# Editing a nanobody against a Methylobacterium PilZ domain-containing protein

Target sequence: MQEERRIEPRTDTLKTGRLLIPGKREMFFCLTHNLSARGAKIEVEDPMRVPDEFDLVATEGAAMLRCRVLWRIGTKIGVVFI

Starting nanobody, numbered sequentially along the chain: QVQLQESGGGLVQPGGSLRLSCAASGRTISGYVASWFRQAPGKEREFVAVAPGSGQDNFYADSVQGRFTVSRDDAKNTVYLQMNSLKPEDTAVYYCAIKTARLSTNEYQYWGQGTQVTVSS

A model of the two together, with the target as the first chain:
């Protein structure tokens, strides 16, 4: 039988991250949800400032990942790593 | 061009379940982000759920989290919305919509005509 349910996938990936906007020298705090090898859900204070592609440090000390936005709903942004 | 056709709506009692389908024709939905929206009488259309595809996690409006499940079958070119534990507040016309995954805006390119869901207390 295939196991399709993760016991605690959302709480396991809720971490403080940093979002870097290409062409700017500033970083913004975000919350990273549902982090996987392929993408993440990110929560930010001002999603209007997030461009269609940006760089993410998903958790403290993690490598920088280039993201493409798939959707924006309220303060939350779904991304795929490219 | 793509045409989307919703089905599966109807009248249901509170606590009941319905499964909506959205069949796409004209091109494959592979490479598209698919979403469900709804519009209740006298209200603005609101987001319900998104299935981005390509192994990315789905996302839900707070009002339906834990009760609704969006899924897709790209081989059948169809998007689904399983609605459980329905409440009178879920009464609305439900629309499916898709946009190419390369567009990051929330402007969906193709919309279905909608299917009515009525939850009668």
């Amino acid at each position: 039988m295939q196991e399709e349910r993760r016991i605690e996938p959302r709480t396991d990936t809720l971490k403080t991250g940093r979002l870097l906007i290409p062409g700017k020298r500033e970083m913004f705090f975000c919350l990273t949800h549902n982090l996987s090898a392929r993408g993440a859900k990110i929560e930010v204070e001002d999603p209007m400032r997030v461009p269609d592609e940006f760089d993410l440090v998903a958790t403290e000390g993690a490598a920088m990942l280039r993201c493409r936005v798939l959707w924006r709903i309220g303060t939350k942004i779904g991304v795929v790593f490219i | 061009q793509v045409q989307l056709q919703e089905s599966g709506g109807g009248l249901v009692q509170p606590g009941g379940s319905l499964r909506l389908s959205c069949a796409a024709s004209g091109r494959t939905i592979s490479g598209y982000v698919a979403s469900w929206f709804r519009q209740a009488p006298g209200k603005e259309r609101e987001f319900v759920a998104v299935a981005p595809g390509s192994g990315q996690d789905n996302f839900y409006a707070d009002s339906v989290q834990g009760r609704f499940t969006v899924s897709r079958d790209d081989a059948k070119n169809t998007v689904y919305l399983q609605m459980n534990s329905l409440k009178p507040e879920d009464t609305a016309v439900y629309y499916c919509a898709i946009k190419t995954a390369r567009l990051s805006t929330n402007e969906y390119q193709y919309w279905g005509q909608g299917t009515q869901v009525t939850v009668s207390s």

All structures and outcomes here were computed predictions, not lab measurements.

## Trial 1

With V33M/F59V in place, the binder was predicted to underperform the running best, still the starting design. Binder V33 (CDR1) had grazed target L70, while F59 (CDR2) lay against target K41, W71, I73 and K76. The variant had no reliable pose. Valine may have been too small to replace that ring, though methionine could also have been responsible.

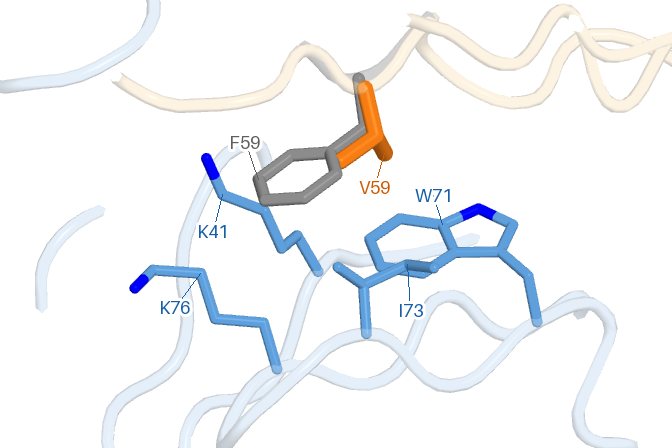
F59V overlaid on the earlier pose near target K41, W71, I73 and K76, with the old side chain gray, the new one orange and target residues blue. In every panel, a dashed line is a polar contact in that particular model; a bond that most other predictions lack is treated as absent in the text.

## Trial 2

Applied to this binder, V50E/S104G was predicted to be detrimental. Binder V50 (CDR2) had rested on target W71, and S104 (CDR3) on target D52. The new placement was uncertain, but a carboxylate plausibly made a poor neighbor for tryptophan, and glycine may have loosened the loop.

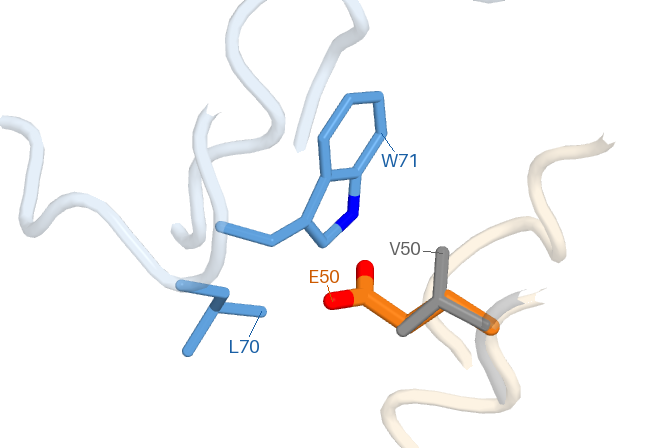
V50E overlaid on the earlier pose near target L70 and W71.

## Trial 3

As a result of Q56I/T105V, predicted affinity decreased. Binder Q56 (CDR2) had leaned on target R38 and hydrogen-bonded to its backbone, whereas T105 (CDR3) had no stable contact. Isoleucine could not form that side-chain bond, but without a dependable pose the cause stayed open.

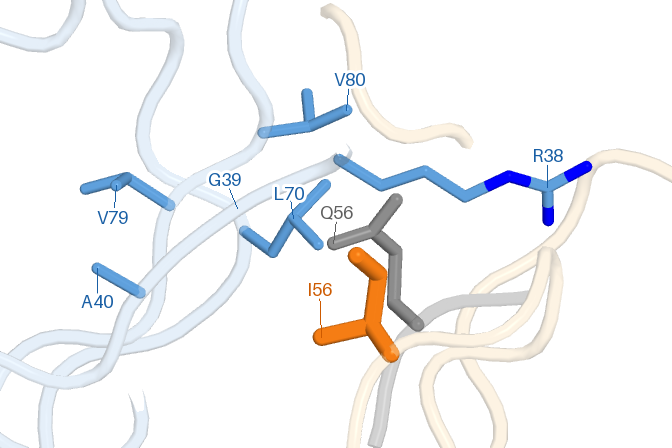
Q56I with target R38, G39, A40, L70, V79 and V80.

## Trial 4

The binder carrying L103F/N106I underperformed the running best in the prediction. In CDR3, L103 had brushed target V69, and N106 had met target R72 through packing and a hydrogen bond to its backbone. Both edits added hydrophobic bulk, but the variant could not be placed with confidence.

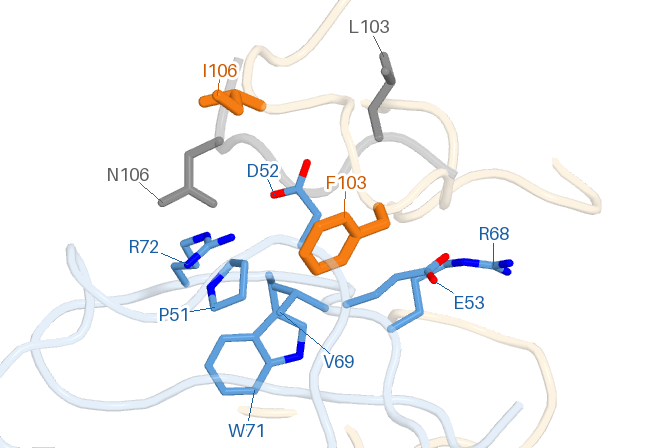
L103F/N106I overlaid on the earlier pose near target D52, V69 and R72.

## Trial 5

With G55T/R102L installed, the design was expected to be an inferior binder. Binder G55 (CDR2) had skimmed target R38, and R102 (CDR3) sat near the like charge of target R68. Removing that repulsion did not rescue the pair, which lacked a trustworthy pose. The loop may have needed glycine's flexibility.

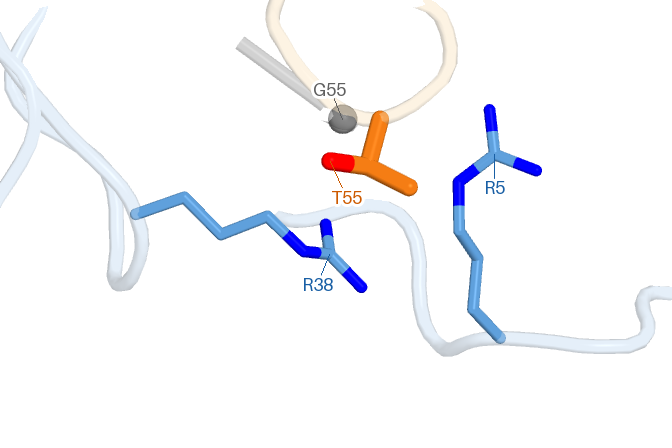
G55T with target R5 and R38.

## Trial 6

With Q56Y/N106F in place, modelled binding fell below the running best. Aromatic rings replaced the binder amides that had hydrogen-bonded to the backbone at target R38 and R72. No clear pose emerged to show whether either ring fitted.

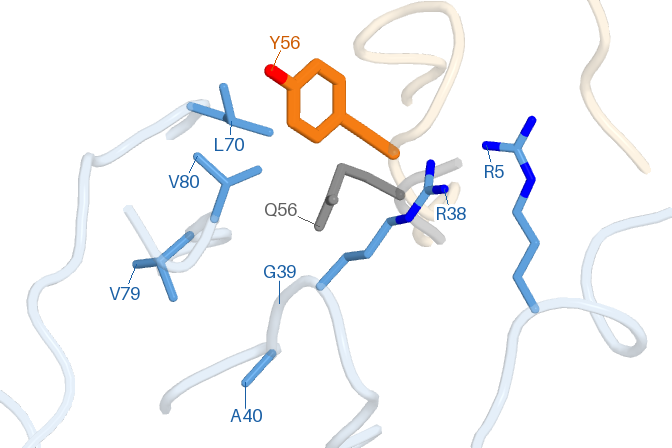
Q56Y with target R38, G39, V80 and their neighbors.

## Trial 7

Applied to this binder, D57E/N106Q was predicted to hurt binding. Binder D57 (CDR2) had only grazed target N34, while N106 bonded to the backbone of target R72. Each edit kept its functional group and added a methylene, yet the pose became uncertain. The contacts did not explain why.

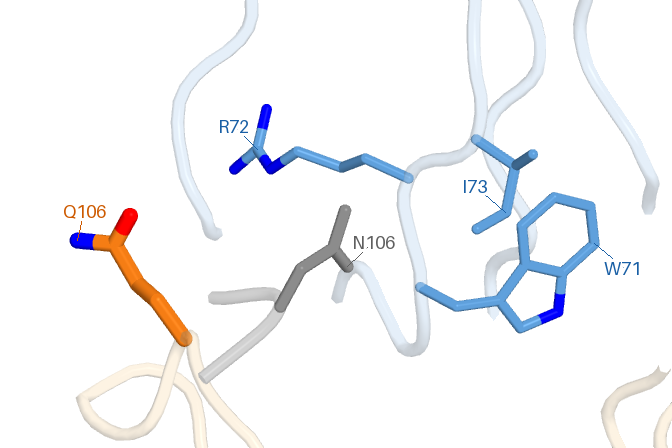
N106Q overlaid on the earlier pose near target W71, R72 and I73.

## Trial 8

As a result of S54E/Q56L, predicted affinity increased, and this became the running best. Binder position 54 (CDR2) brushed target R38 both before and after. L56 gave up glutamine's hydrogen bond but stayed against R38 and reached target V80. That hydrophobic contact was the likelier source of the gain. Since the isoleucine and tyrosine variants had fared worse, shape may have mattered too, although each had a partner edit.

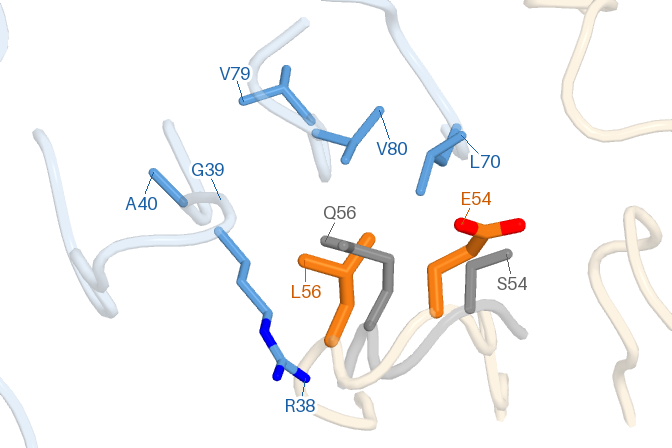
S54E/Q56L with target R38, G39, V80 and their neighbors.

## Trial 9

The binder carrying N58D/N106L roughly matched the running best in the prediction and was not kept. Binder position 58 (CDR2) had no lasting contact either way. L106 still lay against target R72 without asparagine's hydrogen bond, suggesting that the bond was dispensable.

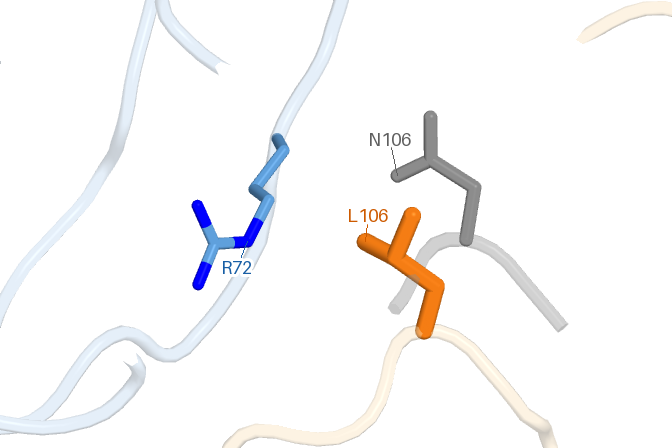
N106L with target R72.

## Trial 10

With S104T/N106F installed, the design was expected to be a far inferior binder. In the running best, S104 touched target D52 and V69 and hydrogen-bonded through its backbone to target R72, which N106 also engaged. The variant had no credible pose. Threonine's branch or phenylalanine's bulk may have disturbed this stretch of CDR3.

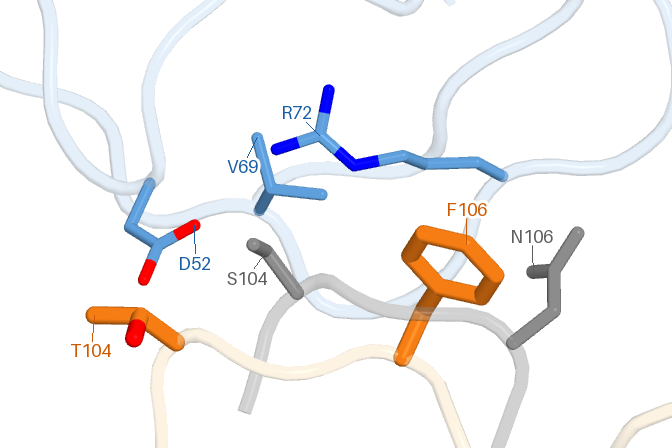
S104T/N106F overlaid on the earlier pose near target D52, V69 and R72.

## Trial 11

With P52I/S104L in place, the binder was predicted to fall far short of the running best. Binder P52 (CDR2) had rested on target W71, and S104 beside target D52, V69 and R72. Losing proline's rigidity could have reshaped CDR2, but the placement was too doubtful to separate that from leucine's effect.

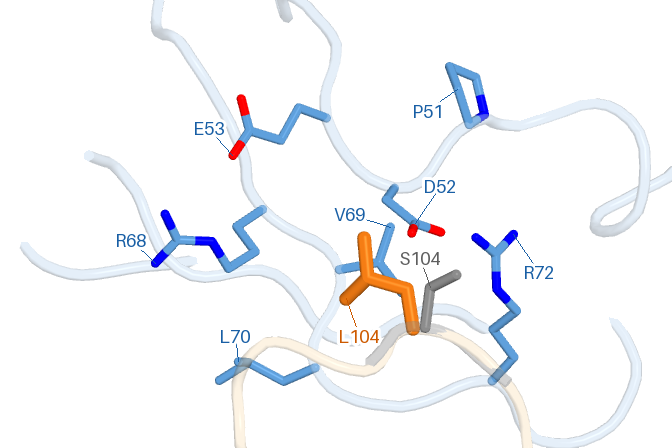
S104L overlaid on the earlier pose near target D52, V69 and R72.

## Trial 12

Applied to this binder, D57E/S104V was predicted to be detrimental. The longer E57 turned a glancing contact with target N34 into packing and a hydrogen bond. V104 kept target D52 but lost target V69 and the backbone bond to R72. The CDR3 loss apparently outweighed the CDR2 gain.

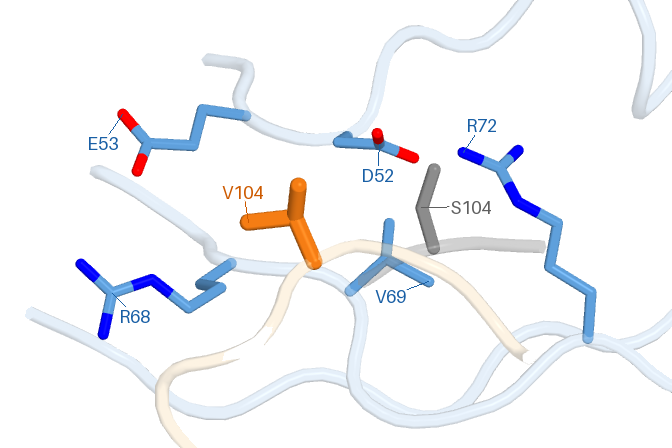
S104V with target D52, E53, R68, V69 and R72.

## Trial 13

As a result of E54L/F59Y, predicted affinity rose, giving a new running best. Where E54 had only skimmed target R38, L54 settled against target V80, adding to the hydrophobic cover from L56. Y59 preserved the ring's contacts with target K41, W71, I73 and K76, and binder D57 now packed against target N34. The new V80 contact was a plausible cause, but neither edit was tried alone.

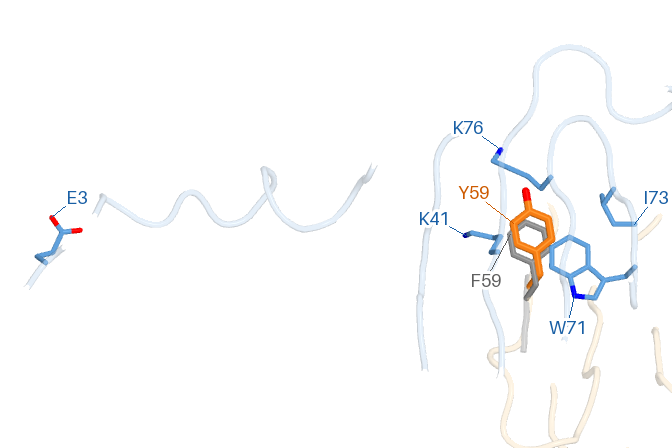
F59Y with target E3, K41, W71, I73 and K76.

## Trial 14

The binder carrying D57Y/K99I underperformed the running best in the prediction. Y57 stayed against target N34 but lost aspartate's hydrogen bond to it. In CDR3, K99 had bonded to the backbone of target L70, which I99 merely brushed. The pose shifted, bringing binder L103 onto L70 and taking L54 off target V80. The polar bonds may have held the binder in register.

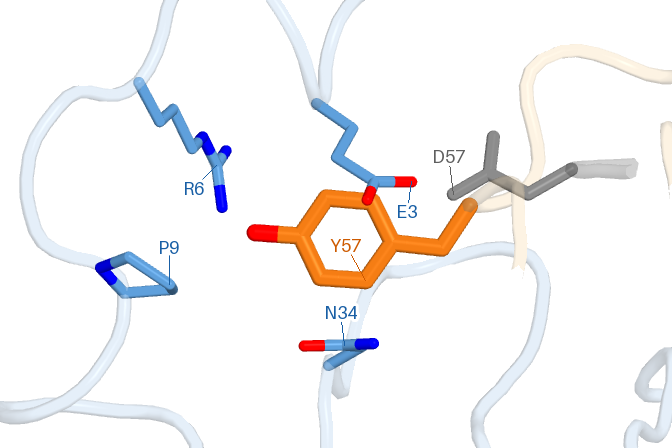
D57Y with target E3, R6, P9 and N34.

## Trial 15

With S104Y/N106K installed, the design was expected to be a superior binder and became the running best. By then S104 only grazed target D52, and N106 only grazed D52 and R72. Y104 spread across target D52, V69, L70, W71 and R72, while binder R102 gained a backbone hydrogen bond to target R68. K106 made no persistent contact, so the broad tyrosine ring was the likelier contributor.

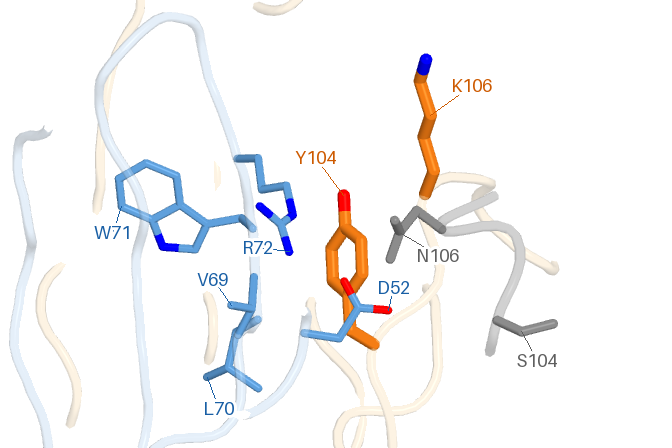
S104Y/N106K with target D52, V69, L70, W71 and R72, the old binder overlaid on the new pose.

## Trial 16

With A101Y/Y104M in place, modelled binding dropped far below the running best. In CDR3, A101 had lightly touched target R68 and L70, and Y101 formed a backbone bond to R68 and rested on L70. However, M104 reached only target D52 and E53, abandoning the V69 to R72 strand, and binder K106 ended up near the like charge of R72. Losing the ring at 104 probably cost more than the ring at 101 returned.

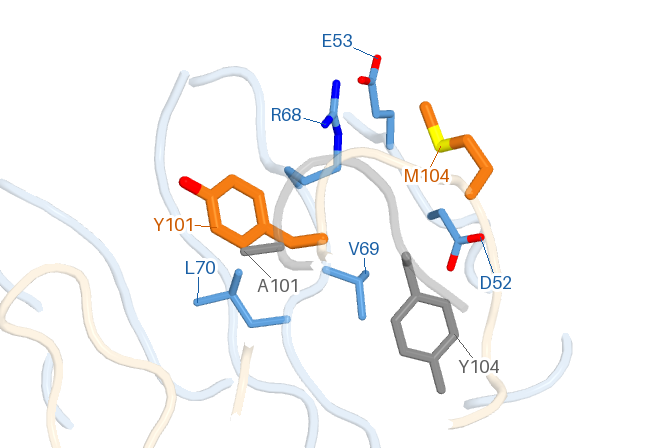
A101Y/Y104M with target D52, E53, R68, V69 and L70, the old binder overlaid on the new pose.

## What this target wants from a binder

The overall best came from trial 15 and carried S54L/Q56L/F59Y/S104Y/N106K. It had a confidently modelled interface and was predicted to bind far better than the start.

Final sequence: QVQLQESGGGLVQPGGSLRLSCAASGRTISGYVASWFRQAPGKEREFVAVAPGLGLDNYYADSVQGRFTVSRDDAKNTVYLQMNSLKPEDTAVYYCAIKTARLYTKEYQYWGQGTQVTVSS

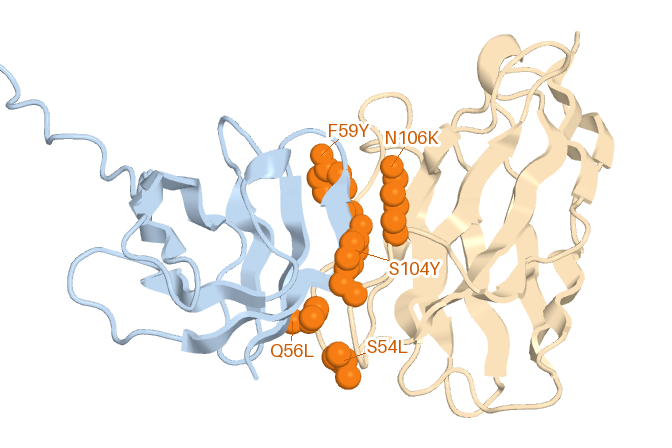
The whole final complex, with the target pale blue, the binder pale orange and side chains that differ from the start as orange spheres.

The predictions favored covering the target's strand surface around L70, W71 and I73. Binder V33 met L70, V50 and P52 met W71, and framework F47 met I73. An aromatic ring at binder 59 spanned target K41, W71, I73 and K76, while leucines at binder 54 and 56 covered target V80. At binder 104 they favored tyrosine, lying across target D52 and V69 to R72.

Hydrogen bonds accompanied that packing: binder D57 to target N34, K99 to the backbone of target L70, and the backbones of L54 and R102 to target R38 and R68. The original side-chain bonds from binder 56 and 106 appeared expendable.

The predictions disfavored variants with glycine, threonine or aliphatic residues at binder 104, valine at 59, glutamate at 50, isoleucine at 52, or the polar pair at 57 and 99 replaced. Because every trial paired two edits, these preferences for individual positions remained inferences.